Mutational analysis of a helical minibinder against Commensalibacter HiuH

The target was a transthyretin-related protein (HiuH) from Commensalibacter, or possibly one domain of it: MTVIQIINQLSVDEFIRQFENVFEHSPWVAQAIVNYRPFASVEQMVNIMGDIVQQADIEKKLVLIRSHPELGYDKIRLTTESQNEQNRAKLRNLTNQERKKLIELNEAYKNKFNFPFVVCVTNHNNYTAIIHALRTRLQSSSEQEIDTAINEIIQIASYRVQNVILNLESNFQLSLSTHILDLVSGSPAPNVKIVLYYNEIIIFEGKTNHDGRCNLSNLTDPLKPGSYQFAFYIADYFKKQNYPTTNPPFLDIIRVDFGLAKGKGHYHVPLLVSPYGFSTYRGS

The starting design was a minibinder of 65 residues: GDEEELIEDLRQIVIKIKRLLEYIRKELEEAGELSKEEIEPLLSIIGRSMAPIMLTDLVERRKMR

The two are predicted to dock like this:
């Protein structure tokens, strides 16, 4: 299931909750586009958001611009919603002279336009670029500067959408792990053969590591919602440990059928085992 | 004697349960899904599930002697 299919299937309330903060204090954008579903792509959705904002009346545009924090107070209050943390860190390390210059130009900007200077830091990633943008934009008419500020806000929003997308994909991406604890030794069980089945087809074969864990990230295909089975080859393990058991052993291969549900993320399924009994549960 | 050996085996079971529960506690804390107050009752239940399994193993080993 693609992320755009996930977005198209969200309830109205959940869609709004996921996207309401993409535009600063302006949930009306998410509210306006929820009924444009189904979207063909994330790119189309972002373009529609931009169109809604660009076509808004002047009062809504000014409210949106003014909802952003003012530049130049204490920590150079540039927009911090950029995904580029290294660029934000670089801007935090301004000299006192550089900081004073930014404050000076920001005050001139605010005095001229009566709204804060908004810039997407990903596009303007150093002091010189921001100073150049301030000086250039100070020469604009008020009508031109509103358009420029709105375009910067739309670009900030596009990066915020990417963060929402990553979070949705992470919550929808299934993953699976196991940990085998040997109840005889009181320690993890290394070198236990594990087979994982999806609908009776083998999708993984491997052995636990020195800590009794198995890395299932080597699967060729992503895990899907559905029915799975672990097969734990514990009799072979205890034989290799030279632990005396009966012949045939009471427990040979422990098979556990379990389900991975859509949207539940990570499943940890430990096994506590001896030759004569075991316990398993969902550990996460 | 035989009684002293059994008592020592039971002591070792208790020690192993405590060690195994620390592995499980670490996993539950790293998962971040449960508070400490939720983890403790779960650990108690898991620990109690280990004892019959480990005691059965001890009984079967003693039968093999």
């Amino acid at each position: 299931m693609t992320v755009i299919q996930i977005i198209n299937q969200l309830s109205v309330d959940e869609f709004i909750r996921q996207f309401e903060n993409v535009f600063e204090h302006s949930p009306w954008v998410a509210q306006a586009i929820v009924n444009y579903r189904p979207f063909a792509s994330v790119e189309q959705m972002v373009n529609i958001m931009g169109d809604i904002v660009q076509q808004a009346d002047i009062e809504k545009k000014l409210v949106l611009i003014r909802s952003h924090p003012e530049l130049g107070y204490d920590k150079i209050r540039l927009t911090t919603e950029s995904q580029n943390e290294q660029n934000r860190a670089k801007l935090r390390n301004l000299t006192n002279q550089e900081r004073k210059k930014l404050i000076e130009l920001n005050e001139a900007y605010k005095n001229k336009f009566n709204f804060p200077f908004v810039v997407c830091v990903t596009n303007h990633n150093n002091y010189t670029a921001i100073i150049h943008a301030l000086r250039t934009r100070l020469q604009s008419s008020s009508e031109q500067e509103i358009d420029t500020a709105i375009n910067e806000i739309i670009q900030i929003a596009s990066y915020r959408v990417q963060n929402v997308i990553l979070n949705l994909e992470s919550n929808f991406q299934l993953s699976l792990s196991t940990h085998i604890l040997d109840l005889v030794s009181g320690s993890p069980a290394p070198n236990v053969k594990i087979v994982l089945y999806y609908n009776e087809i083998i999708i993984f074969e491997g052995k636990t590591n020195h800590d009794g864990r198995c890395n299932l990230s080597n699967l060729t295909d992503p895990l899907k919602p559905g029915s799975y089975q672990f097969a734990f080859y514990i009799a072979d393990y205890f034989k290799k440990q030279n632990y005396p058991t009966t012949n045939p052993p009471f427990l040979d291969i422990i098979r556990v059928d379990f389900g991975l549900a859509k949207g539940k993320g990570h499943y940890h399924v430990p096994l506590l085992v001896s030759p004569y009994g075991f316990s398993t549960y969902r550990g996460s | 004697g035989d009684e002293e050996e059994l008592i020592e085996d039971l002591r070792q079971i208790v020690i192993k349960i405590k060690r195994l529960l620390e592995y499980i506690r670490k996993e539950l804390e790293e998962a971040g899904e449960l508070s400490k107050e939720e983890i403790e009752p779960l650990l108690s239940i898991i620990g109690r599930s280990m004892a019959p399994i480990m005691l059965t193993d001890l009984v079967e080993r003693r039968k093999m002697r």

The site combined target strands, bearing His179, Leu181, His268 and Leu272, with loops bearing Leu183, Arg213, Tyr243, Tyr276 and Tyr281. The binder's first helix lay along the segment from His179 to Pro188, while its second ran from Tyr281 past Leu183 toward Tyr243. Throughout, residues numbered up to 65 belong to the binder, and all higher numbers to the target. Every structure and effect on binding described here was computed, and none was observed experimentally. Each variant was built from the best design so far, called the incumbent, and compared with it.

1. Mutating isoleucine 46 to valine and methionine 54 to tyrosine was predicted to be strongly deleterious. In the second helix, Ile46 had rested against target Tyr281 and Met54 against Leu183, but the variant could not be placed reliably on the target. Shortening one hydrophobic side chain and enlarging the other may have spoiled the fit, although their effects could not be separated.

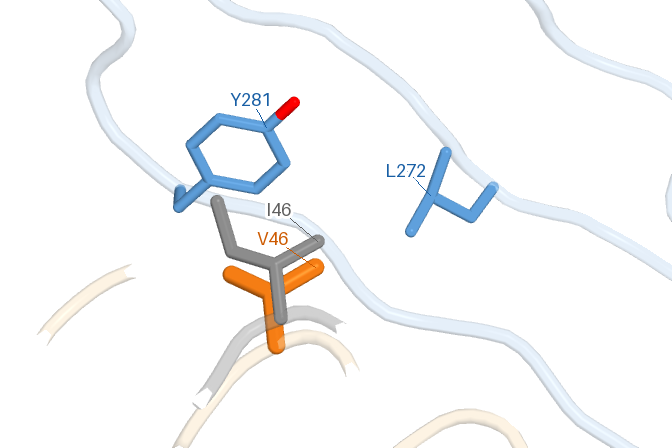
Isoleucine 46 to valine, with the old side chain in gray, the new one in orange, and target Leu272 and Tyr281 in blue. Each close-up shows one of several predicted models, with close polar atoms joined by dashes; some don't hold up in repeat predictions, and the text doesn't count them.

2. Glutamate 27 to tryptophan with leucine 28 to histidine, both in the first helix, was predicted to be neutral, and the starting design was kept. Trp27 still touched target His179 and Arg213 but gave up the glutamate's hydrogen bonds to His179 and His268 and its salt bridge to Arg213. Closer contact between His28 and Gly283, and a new salt bridge from binder Glu30 to Arg213, may have compensated.

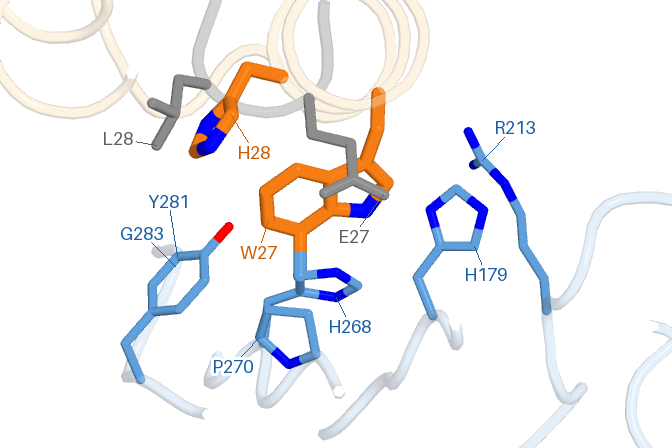
Glutamate 27 to tryptophan and leucine 28 to histidine, with target His179, Arg213, His268 and Gly283.

3. Leucine 28 to phenylalanine was predicted to be strongly beneficial, and this variant became the incumbent. Leucine had only grazed target Gly283, whereas the ring lay against it. Glycine leaves its backbone exposed, so a broad, flat side chain plausibly covered it better, outweighing the loss of packing between binder Glu27 and Arg213.

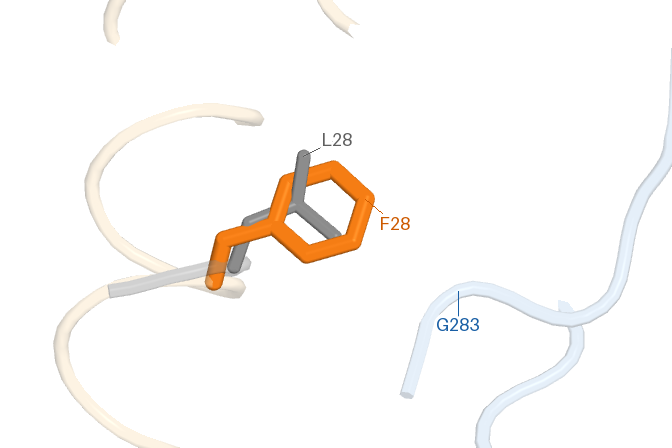
Leucine 28 to phenylalanine, with target Gly283.

4. Aspartate 57 to threonine was predicted to be beneficial and was carried forward. This second-helix position traded a hydrogen bond to target Tyr243 for one to Ser274, and now packed against Ser274 and Tyr276. Threonine carries both a hydroxyl and a methyl group, which probably suited this partly polar, partly aromatic patch better than a carboxylate did.

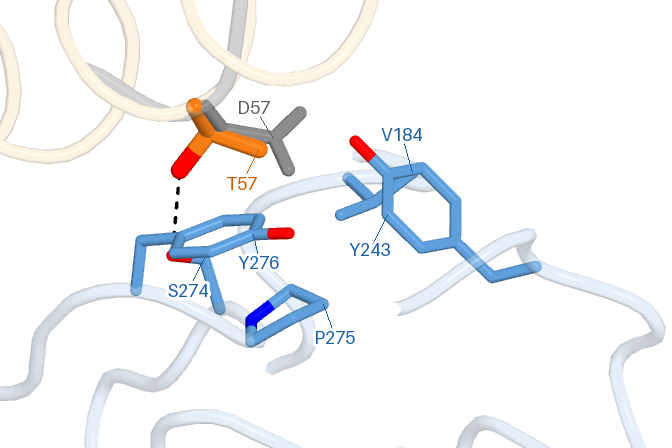
Aspartate 57 to threonine, with target Tyr243, Ser274 and Tyr276.

5. For leucine 20 to phenylalanine, the predicted effect was strongly deleterious. From the first helix, Leu20 had fitted against target Leu181, Leu183 and Gly186. The ring also reached Asp182 and Ser187, but binder Arg19 lost its hydrogen bond to the Ser185 backbone, and Lys16 and Glu27 lost packing against Val184 and His179, respectively. The extra bulk seemed to unseat its neighbors.

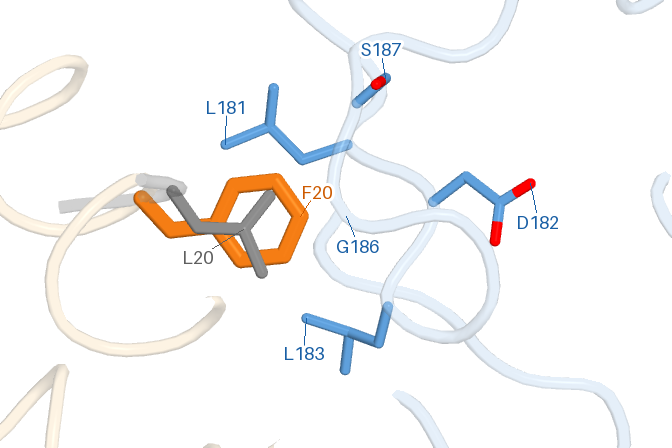
Leucine 20 to phenylalanine, with target Leu181, Asp182, Leu183, Gly186 and Ser187.

6. Together, glycine 1 to serine, tyrosine 23 to isoleucine and proline 41 to leucine were predicted to be neutral and were not retained. Positions 1 and 41 made no lasting contact with the target. In the first helix, Ile23 met Leu181 and Pro188 as the tyrosine had, suggesting that the aromatic ring was dispensable.

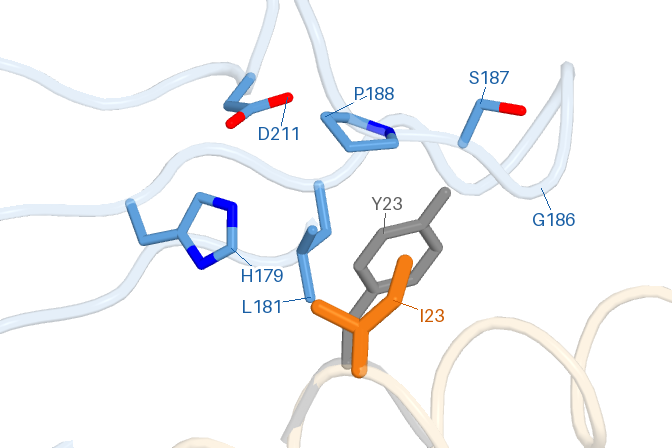
Tyrosine 23 to isoleucine, with target Leu181 and Pro188.

7. Isoleucine 24 to asparagine was predicted to be strongly deleterious. The amide formed a hydrogen bond to target Tyr281, but hydrophobic contact with Leu181 disappeared. One helical turn away, Glu27 also lost its hydrogen bonds to His179 and His268. The new polar interaction was apparently a poor substitute for nonpolar packing.

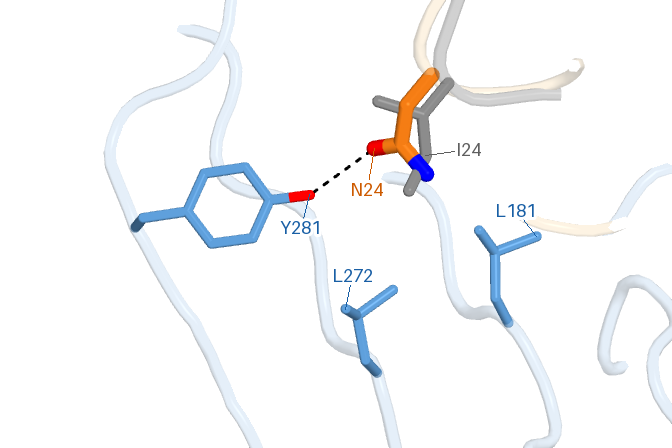
Isoleucine 24 to asparagine, with target Leu181, Leu272 and Tyr281.

8. Tyrosine 23 to isoleucine, now paired with leucine 42 to arginine, was predicted to be beneficial, and both entered the incumbent. Ile23 kept contact with target Pro188 but not Leu181, while position 42, in the second helix, had no steady target partner before or after. Elsewhere, binder Ser49 gained a hydrogen bond to Ser279, Glu27 packed against Arg213, and Phe28 firmed up its variable contact with Gly283. The benefit may therefore have been indirect, and neither mutation could be credited alone.

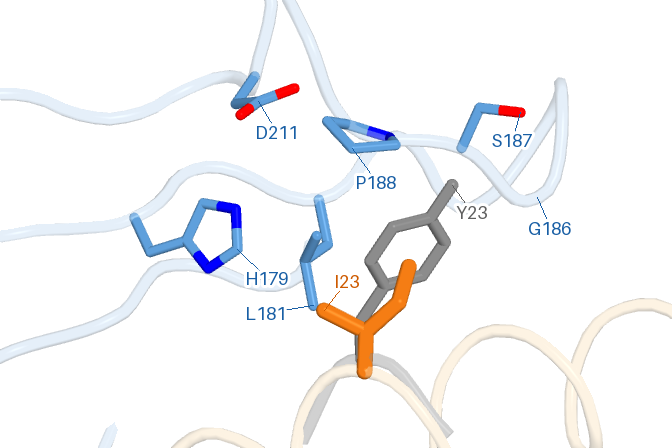
Tyrosine 23 to isoleucine, with target His179, Leu181 and Pro188.

9. A variant combining lysine 18 to proline, serine 49 to glutamate and proline 52 to serine was predicted to be beneficial and replaced the incumbent. Of these positions, only 49 engaged the target, keeping its hydrogen bond to Ser279. Binder Ile24 gained contact with Leu272 and Phe28 with Tyr281, while Ile23 left Pro188 and Glu27 stopped packing against Arg213. Adding a proline to the first helix and removing one from the second may have adjusted how they sat, but no single cause was isolated.

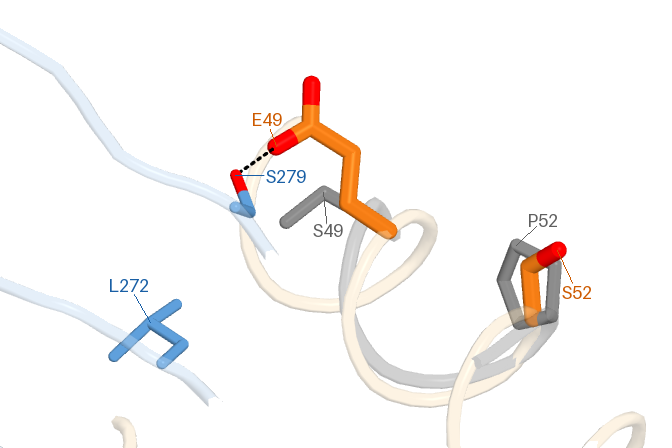
Serine 49 to glutamate and proline 52 to serine, with target Leu272 and Ser279.

10. Isoleucine 24 to lysine, glutamate 60 to methionine and arginine 61 to lysine were jointly predicted to be deleterious. Lys24 still touched target Leu181 but lost Leu272, and binder Phe28 parted from Tyr281 and Gly283. In the second helix, Met60 stayed against Tyr276, while Lys61 scarcely reached the arginine's partner, Tyr243. Placing a charge beside the target's leucines was one plausible cost.

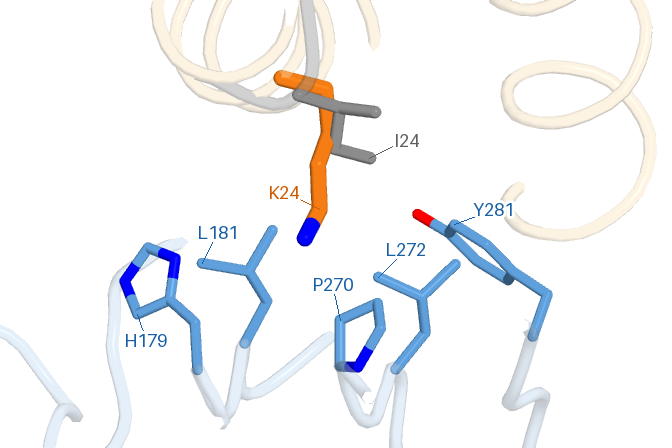
Isoleucine 24 to lysine, with target Leu181, Leu272 and Tyr281.

11. Glutamate 49 to leucine with glutamate 60 to serine had a strongly deleterious predicted effect. Leucine could not form the hydrogen bond to target Ser279 that both serine and glutamate had made, whereas Ser60 maintained contact with Tyr276. Despite new packing elsewhere, binder Ile24, Phe28 and Ala31 lost Leu272, Tyr281 and Ser284, respectively. This pointed to a polar role for position 49, without ruling out a cost at 60.

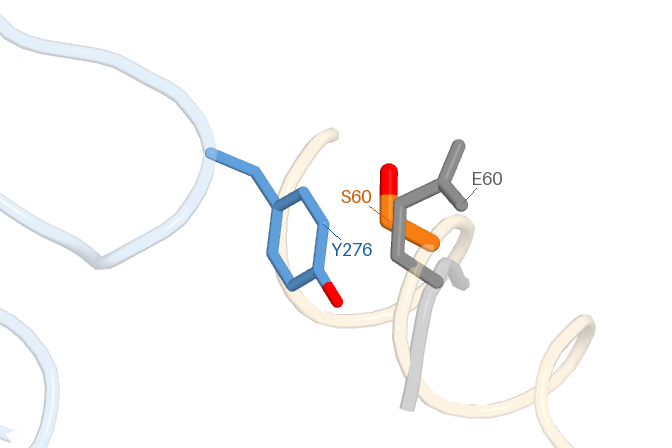
Glutamate 60 to serine, with target Tyr276.

12. Leucine 20 to tyrosine was predicted to be strongly deleterious. Tyrosine spread beyond the leucine's contacts with target Leu181 and Gly186, and hydrogen-bonded to the backbone of Asp182, Gly186 and Ser187. However, binder Lys16 and Arg19 lost their interactions with Ser185, and Ile23 lost contact with Leu181. As with phenylalanine, a large ring appeared to gain its contacts at the expense of the surrounding helix.

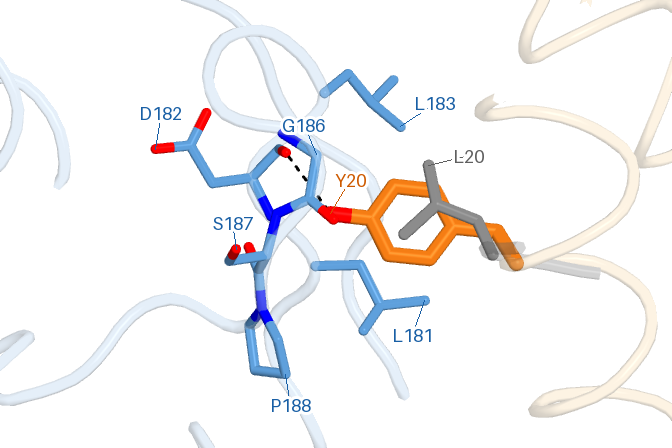
Leucine 20 to tyrosine, with target Leu181, Asp182, Gly186 and Ser187.

13. A neutral effect was predicted for glutamate 33 to lysine, leaving the incumbent in place. In the loop between the helices, Glu33 had only brushed target Ser284. Lysine hydrogen-bonded to the His266 backbone but brought its positive charge near Arg282, and these effects may have cancelled.

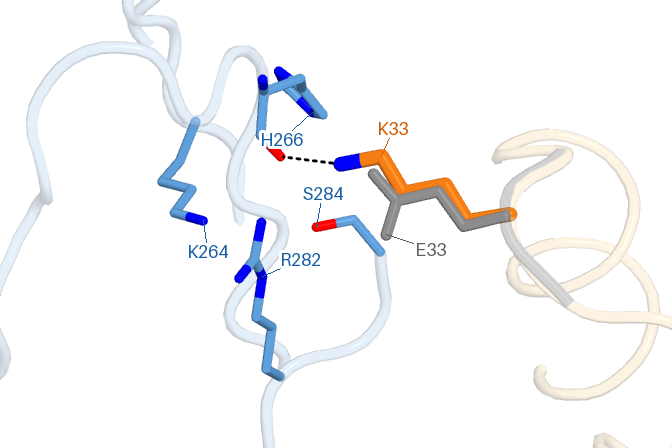
Glutamate 33 to lysine, with target His266, Arg282 and Ser284.

14. Threonine 56 to serine was predicted to be neutral and was not adopted. Removing the methyl group from this second-helix residue ended a glancing contact with target Tyr276, which had probably contributed little.

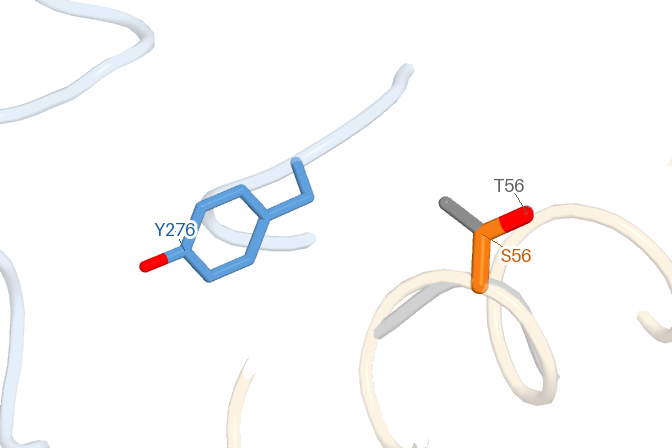
Threonine 56 to serine, with target Tyr276.

15. Changing glutamate 27 to phenylalanine and glutamate 60 to tyrosine was predicted to be strongly deleterious. No dependable model of the complex emerged, so the new contacts were unknown. Phenylalanine could not reproduce the polar bonds of Glu27 to target His179, His268 and Arg213. Yet tryptophan had been tolerated there in variant 2, so the cause might also have lain at position 60, beside Tyr276.

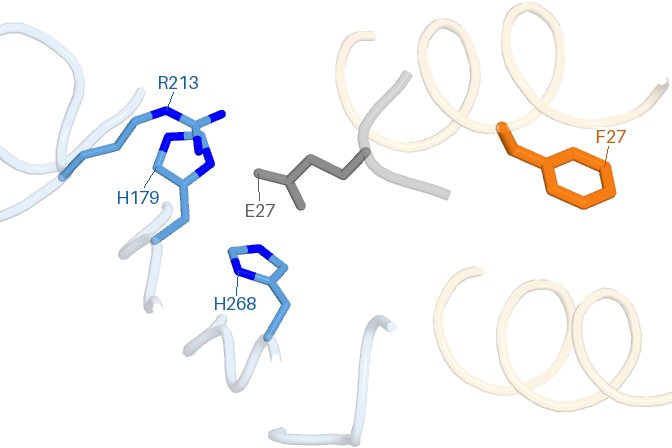
Glutamate 27 to phenylalanine, overlaid on the incumbent's pose, with target His179, Arg213 and His268.

16. The combination of phenylalanine 28 to leucine, serine 44 to aspartate and threonine 57 to aspartate was predicted to be deleterious. Leu28 reached target Gly283 but not Tyr281, and position 44 remained outside the interface. Asp57 moved its hydrogen bond from Ser274 back to Tyr243 and lost Tyr276. Although binder Arg61 also gained a hydrogen bond to Tyr243, the result was consistent with undoing the gains of variants 3 and 4.

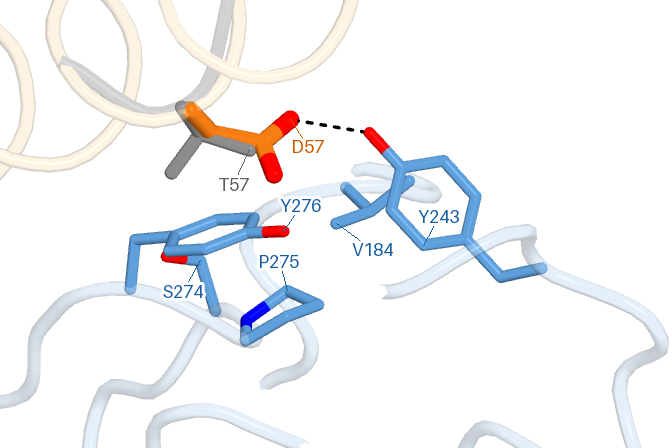
Threonine 57 to aspartate, with target Tyr243, Ser274 and Tyr276.

17. Arginine 19 to tryptophan, glutamate 27 to leucine and glutamate 33 to aspartate were together predicted to be strongly deleterious. Arg19 had hydrogen-bonded to the backbone of target Ser185 and Gly186, and Glu27 to His179 and His268, while Glu33 had been peripheral. Losing both polar anchors of the first helix was a plausible cause, but the variant's position on the target was too uncertain to confirm it.

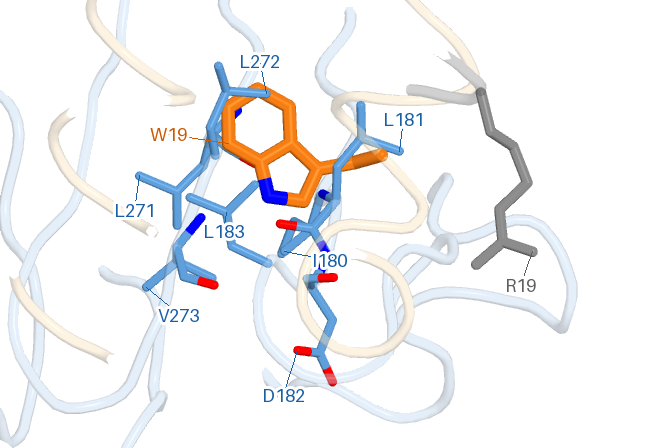
Arginine 19 to tryptophan, overlaid on the incumbent's pose, with target Leu181, Asp182, Leu183 and Leu272.

The best design overall was variant 9: GDEEELIEDLRQIVIKIPRLLEIIRKEFEEAGELSKEEIEPRLSIIGREMASIMLTTLVERRKMR

It differed from the start by Pro18, Ile23, Phe28, Arg42, Glu49, Ser52 and Thr57. Collectively these mutations were predicted to be strongly beneficial, and the interface was modelled with confidence.

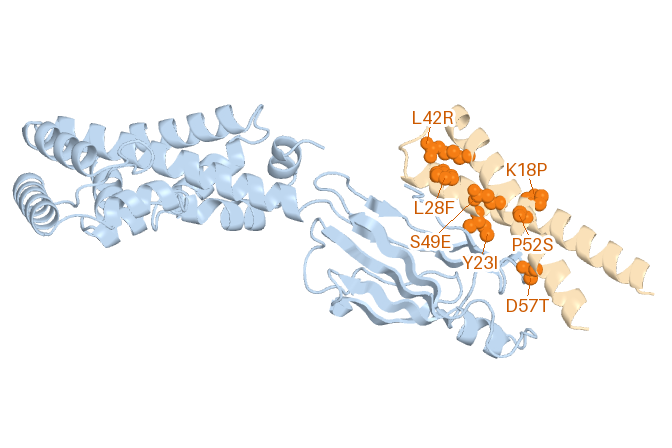
The final complex, with the target in pale blue, the binder in pale orange, and side chains that differ from the start as orange spheres.

The predictions favored a hydrophobic center over target Leu181, Leu183 and Leu272, supplied by binder Leu20, Ile23, Ile24, Met50, Ile53 and Met54, with Ile46 against Tyr281. Positions 50 and 53 were never varied, so their roles rested on modelled contacts alone. The clearest individual gains came from phenylalanine at 28, against Gly283 and Tyr281, and from the small, uncharged threonine at 57, against Ser274 and Tyr276.

Around that center, the favored designs kept polar side chains: Lys16 and Arg19 for the target backbone from Val184 to Gly186, Glu27 for His179, His268 and Arg213, and a hydrogen-bonding residue at 49 for Ser279. Positions 33 and 56 tolerated their single mutations. The predictions argued against aromatic rings at 20, polar or charged residues at 24 and, less certainly, nonpolar replacements for the polar anchors. Extra contacts at one position were no advantage when they unseated much of the surrounding helix.